A tyrosine on one strand of riboflavin synthase from Chloroflexota offers a binder both an aromatic ring and a hydrogen-bonding hydroxyl. Nearby lie a loop and a largely hydrophobic helix face. Our starting point against this site is a helical minibinder of 75 residues.

Target: MFTGIIEEIGTVESLTEIDGGWSLTVQATTVLQGTEQGHSIAVNGACLTVTALTNSTFTVGLSPETLRRTNLGDLRIGDGVNLERSLAVNGRIGGHFVQGHVDGTGVITAFHPEGDSLWVTVATTPDLLRYIVPKGYIAVDGTSLTVVEVLPDVFTFMLVAYTQQHITLPRKPVGSRVNLEVDVLAKYVEKFIGEMPYAVRQR

Starting binder: EDIEEELDEAYEKVKSNDDKKELFRRIHRDNIVETLRAQAKFAYRRAKERGIDLDLQEIFEALVEQLMNILRRNQ

All structures and binding changes here come from computer prediction, with nothing measured at the bench.

## Design 1: position 35

T35N appears, in the prediction, to improve binding. The binder's threonine rests against the target's Tyr137. Asparagine keeps that contact and adds a hydrogen bond to the target's Asp183, the likely source of the gain. The swap is carried forward.

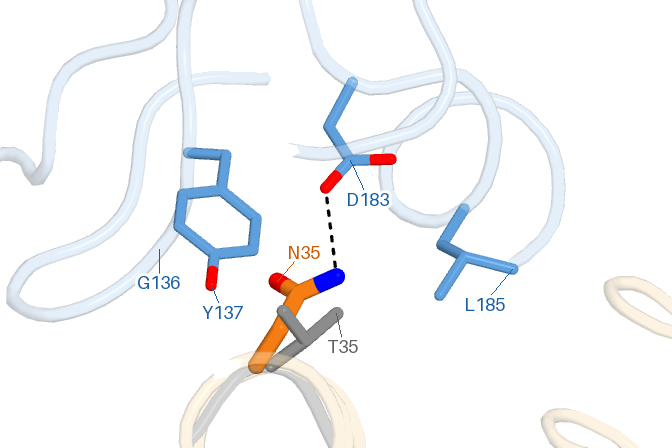
T35N near the target's Tyr137 and Asp183, with the old side chain gray, the new one orange and target residues blue. Only one of the repeated predictions is pictured each time, with dashes for its possible hydrogen bonds; the description keeps to bonds found in a majority of the models.

## Design 2: positions 34 and 46

If you make E34R+R46K, predicted binding goes up. In the binder's third helix, Glu34 only grazes the target's Lys135, whereas the longer arginine hydrogen-bonds to that residue's backbone and to Tyr137 and Thr146. The binder's Lys46 preserves the salt bridge to the target's Glu190. The new bonds suggest an explanation, though neither swap is tested alone. Both stay.

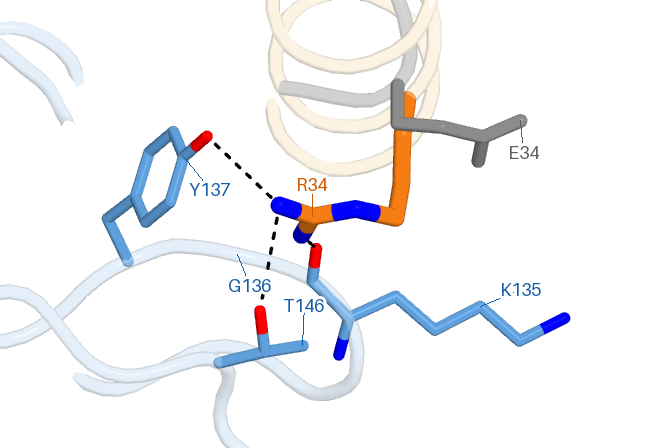
E34R beside the target's Lys135, Tyr137 and Thr146.

## Design 3: positions 26, 32, 54 and 71

The binder now receives R26N+I32T+L54I+L71W. The computed outcome is an improvement. Its Asn26 gives up arginine's contacts with the target's Asn90 and Gly91 but keeps a backbone hydrogen bond to Ile93, and the binder's His28 adds another. Its Thr32 brushes the target's Tyr137, while Ile54 and Trp71 retain their predecessors' hydrophobic partners. All four carry forward, with credit unassigned.

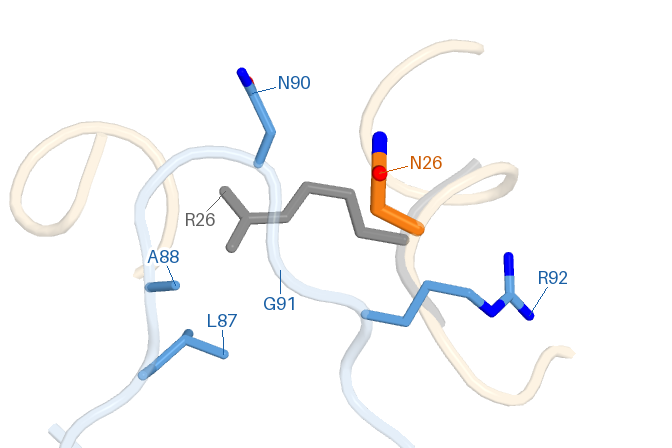
R26N near the target's Asn90, Gly91 and Arg92.

## Design 4: position 43

When you put A43L into the binder, predicted affinity falls sharply. Alanine sits against the target's Val189; with leucine, no reliable complex emerges. The helices probably approach too closely here to admit a bulky side chain.

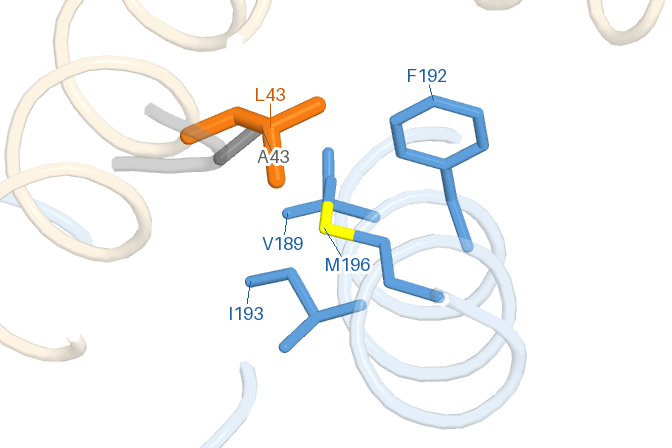
A43L with the target's Val189, Phe192 and Ile193.

## Design 5: positions 28, 43, 71 and 74

For H28N+A43L+W71L+N74V, we'd expect binding far weaker than the running best's. The replaced residues contact the target's Ile93, Val189, Phe97 and Met1, respectively, and the variant cannot be placed with confidence. A43L does this alone, so we learn little about the other swaps.

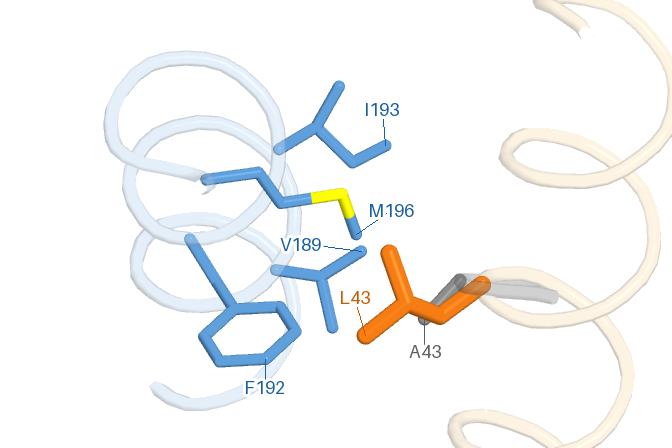
A43L facing the target's Val189, Ile193 and Met196.

## Design 6: positions 43 and 50

Bearing A43V+R50K, the binder is predicted to bind much less strongly. Its Val43 reaches the target's Phe192 and Ile193 as well as Val189, and its Lys50 leans on Ile193. Extra contacts need not mean a better fit: branched valine may wedge the helices apart, although the swaps are not separated.

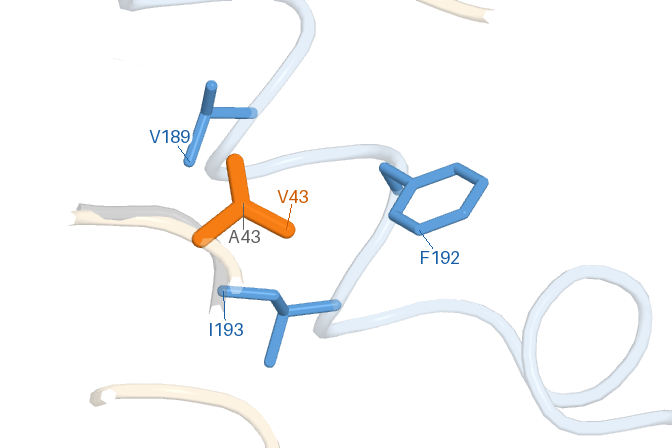
A43V against the target's Val189, Phe192 and Ile193.

## Design 7: position 43

A43G appears to improve modelled binding. Glycine has less contact with the target's Val189 than alanine does, but the binder's Ala47, Ile52 and Ile59 now meet the target's Ile193. Removing the methyl group seemingly lets the surfaces settle closer, consistent with the leucine and valine results. Gly43 joins the running best.

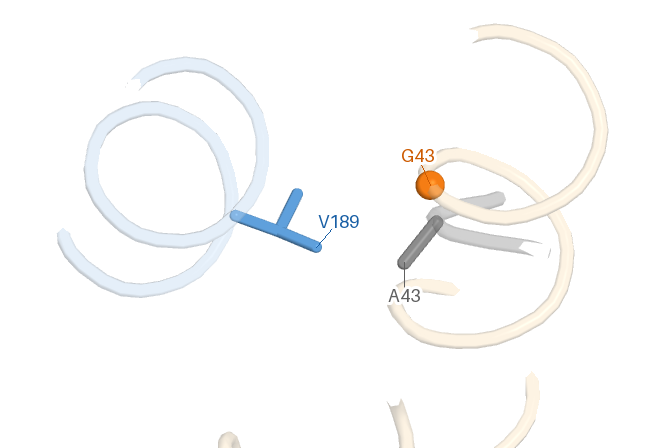
A43G opposite the target's Val189.

## Design 8: positions 25, 27, 51 and 52

If you make R25Y+I27R+G51V+I52L, computed binding goes down. The binder's Tyr25 loses a hydrogen bond to the target's Arg92, Arg27 abandons Ile93, and both backbone bonds to Ile93 disappear. At the other end, the binder's Val51 skims the target's Ala199, and Leu52 trades Met196 for Tyr198. Loosening at the target's loop plausibly explains the decline.

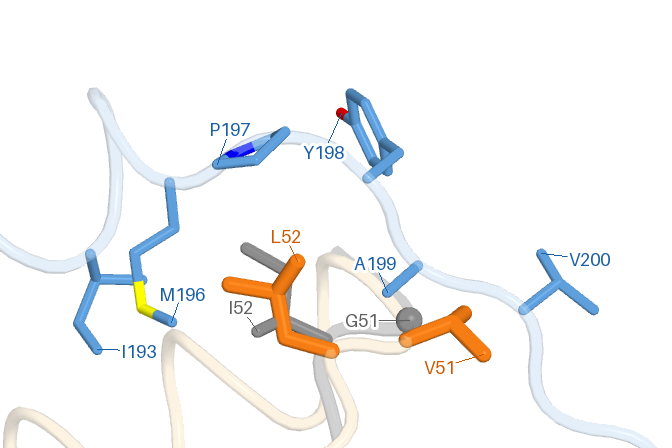
I52L+G51V near the target's Ile193, Met196, Tyr198 and Ala199.

## Design 9: positions 34 and 36

The next change is R34I+L36E. The predicted outcome is a steep decline. Isoleucine cannot make the binder's Arg34 hydrogen bonds to the target's Lys135 and Thr146. Meanwhile, the binder's Glu36 brings a charge against the target's hydrophobic Leu185. Either could be costly.

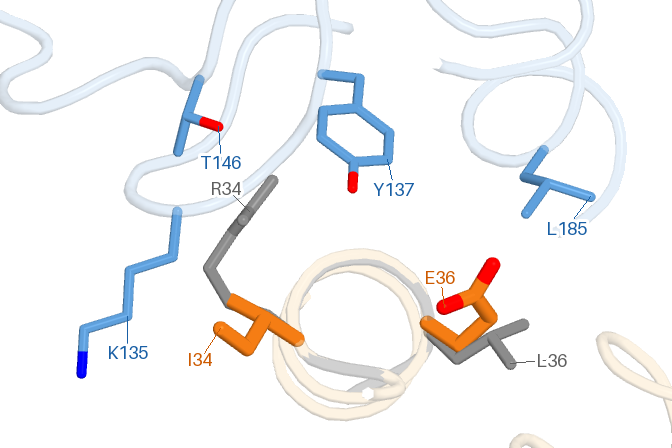
R34I+L36E with the target's Lys135, Thr146 and Leu185.

## Design 10: positions 31, 34, 53 and 66

When you put N31E+R34E+D53K+Q66F into the binder, modelled affinity falls. Its Glu31 gains hydrogen bonds to the target's Tyr137 and Thr146, Lys53 meets Arg203, and Phe66 adds a contact with Val184. However, the binder's Glu34 forfeits arginine's hydrogen bonds, which may outweigh those gains.

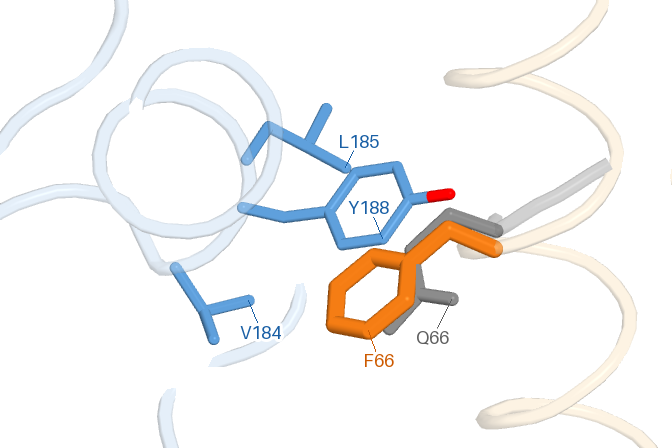
Q66F beside the target's Val184, Leu185 and Tyr188.

## Design 11: positions 25, 35, 53 and 62

For R25I+N35Q+D53S+A62G, we'd expect much weaker binding than the running best's. The binder's Gln35 still bonds to the target's Asp183 but loses asparagine's bond to the Tyr137 backbone. Its Ile25 leaves the target's Arg92, Gly62 leaves Phe192, and Ser53 touches Gln202. With both backbone bonds to the target's Ile93 also gone, no single cause stands out.

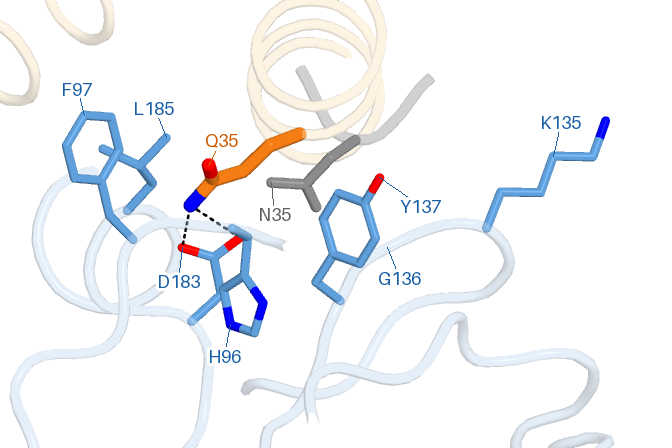
N35Q among the target's His96, Tyr137, Asp183 and Leu185.

## Design 12: positions 53 and 55

Bearing D53S+D55N, the binder is predicted to bind with about the same strength. Its Ser53 gains a hydrogen bond to the backbone of the target's Arg203, while position 55 makes no lasting contact either way. A bond to the very end of the target chain may be worth little. Neither swap is kept.

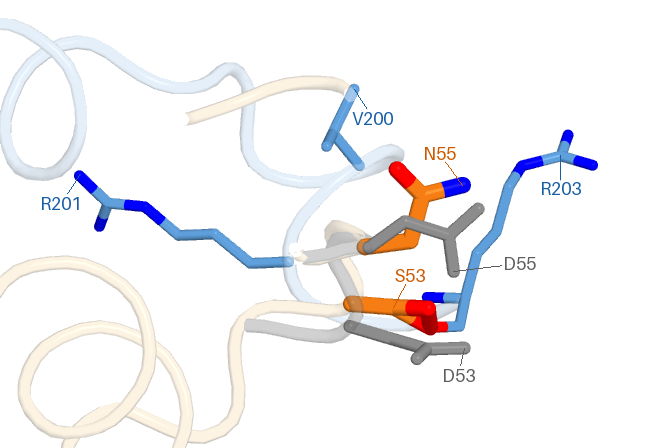
D53S+D55N near the target's Val200, Arg201 and Arg203.

## Design 13: positions 27, 62, 67 and 71

I27L+A62N+L67F+W71M appears to impair predicted binding severely. The binder's Phe67 and Met71 still meet the target's Phe97, and its polar Asn62 replaces alanine against Phe192. Its Leu27 loses the target's Ile93, and the backbone bonds to Arg92 and Ile93 vanish, again pointing to that loop.

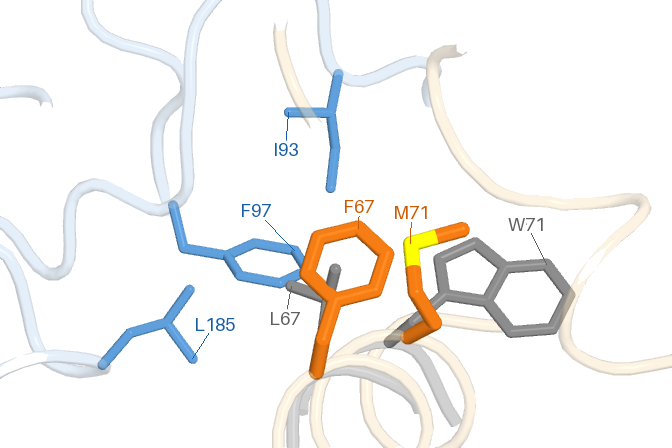
W71M+L67F around the target's Ile93, Phe97 and Leu185.

## Design 14: positions 47 and 66

If you make A47L+Q66Y, expected binding goes down. The binder's Leu47 and Tyr66 add contacts with the target's Met196 and Val184, respectively, but its Ile52 and Ile59 lose the target's Ile193. Added bulk may undo the close fit that came with Gly43.

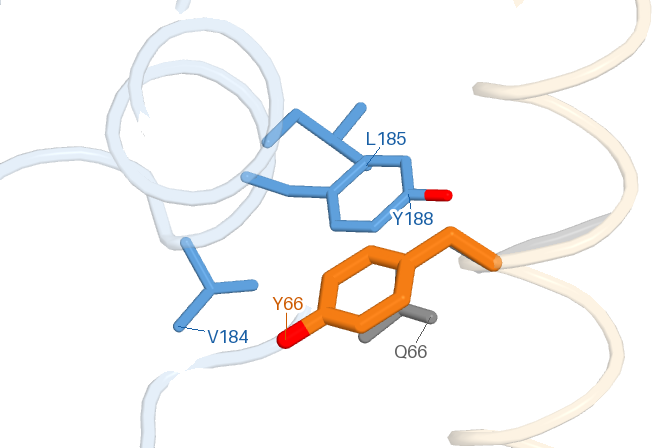
Q66Y against the target's Val184, Leu185 and Tyr188.

## Design 15: positions 58 and 67

Here the change is E58M+L67H. The computed outcome is a large decline, with no trustworthy binding arrangement. The binder's Glu58 has only a glancing contact with the target's Arg203, whereas its Leu67 lies against Phe97. Polar histidine in that hydrophobic patch is the likelier problem, though it is not tested alone.

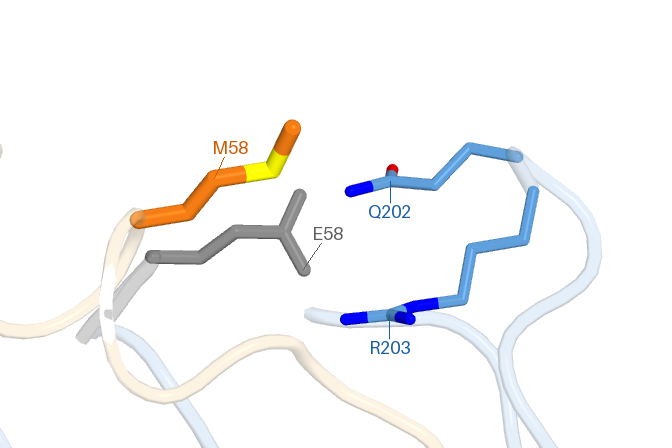
E58M near the target's Gln202 and Arg203, with the variant laid onto the earlier design's pose.

## Design 16: positions 27, 31, 61 and 63

When you put I27V+N31K+E61F+L63T into the binder, predicted affinity rises. Its Val27 keeps the target's Ile93, Thr63 keeps Leu185 and Val189, Lys31 only brushes Tyr137, and Phe61 has no steady partner. The binder's Arg50 gains a salt bridge to the target's Glu190, but design 13 gains that too, so the contacts leave the improvement largely unexplained. All four swaps stay.

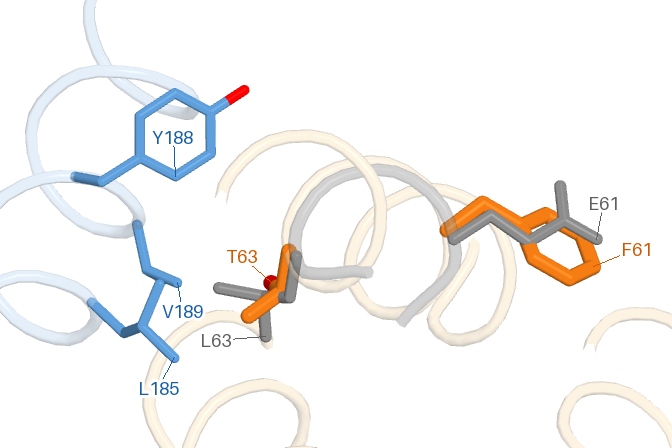
L63T+E61F with the target's Leu185, Tyr188 and Val189.

## Design 17: positions 26, 39, 50 and 52

For N26T+Q39V+R50K+I52Y, we'd expect binding on par with the running best's. The binder's Thr26 keeps its backbone bond to the target's Ile93, Val39 trades Ala186 for Val189, and Tyr52 lies against Ile193 and Pro197. Its Lys50 loses the salt bridge to the target's Glu190. Gains and losses may cancel, and the swaps are not adopted.

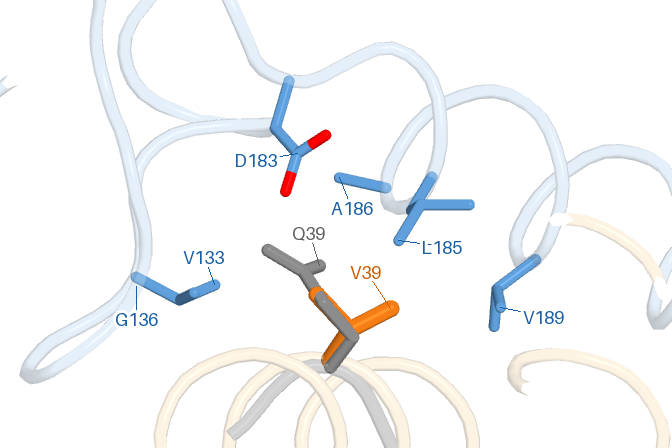
Q39V near the target's Leu185, Ala186 and Val189.

## What the target wants

Design 16 is the overall best, with a confidently modelled interface and predicted binding far above the start's. It accumulates the swaps of designs 1, 2, 3, 7 and 16.

Its sequence: EDIEEELDEAYEKVKSNDDKKELFRNVHRDKTVRNLRAQAKFGYRKAKERGIDIDLQEIFFATVEQLMNIWRRNQ

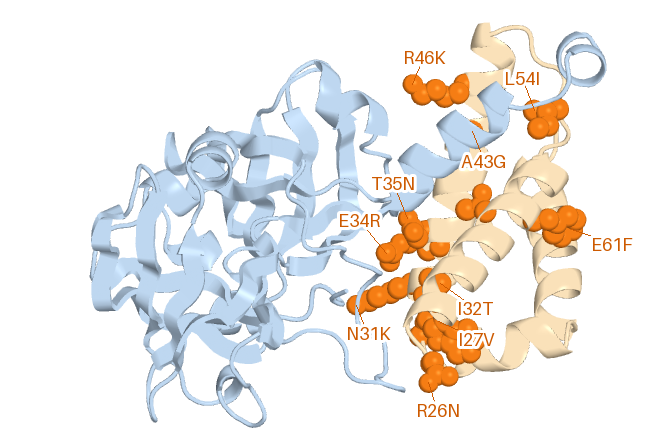
The whole final complex, with the target pale blue, the binder pale orange and side chains that differ from the start as orange spheres.

The predictions favor polar side chains along the target's strands: asparagine at binder position 35 for Tyr137 and Asp183, and arginine at 34 for Lys135 and Thr146. They also favor backbone hydrogen bonds from binder positions 25, 26 and 28 to the target's Arg92 and Ile93, with isoleucine or valine at 27.

Against the target's helix, they favor a close fit, with the binder's Gly43 beside Val189, Ala47 against Ile193 and Ala62 against Phe192. The best design also sets its Phe42 against the target's Val133 and Ala186, and surrounds the target's Phe97 with hydrophobic Leu67, Ile70 and Trp71.

Above all, the predictions argue against bulk at binder position 43. More tentatively, since these changes come in groups, avoid replacing the binder's Arg34, disturbing its backbone pairing with the target's loop, enlarging positions 47 and 66 together, or making position 67 polar.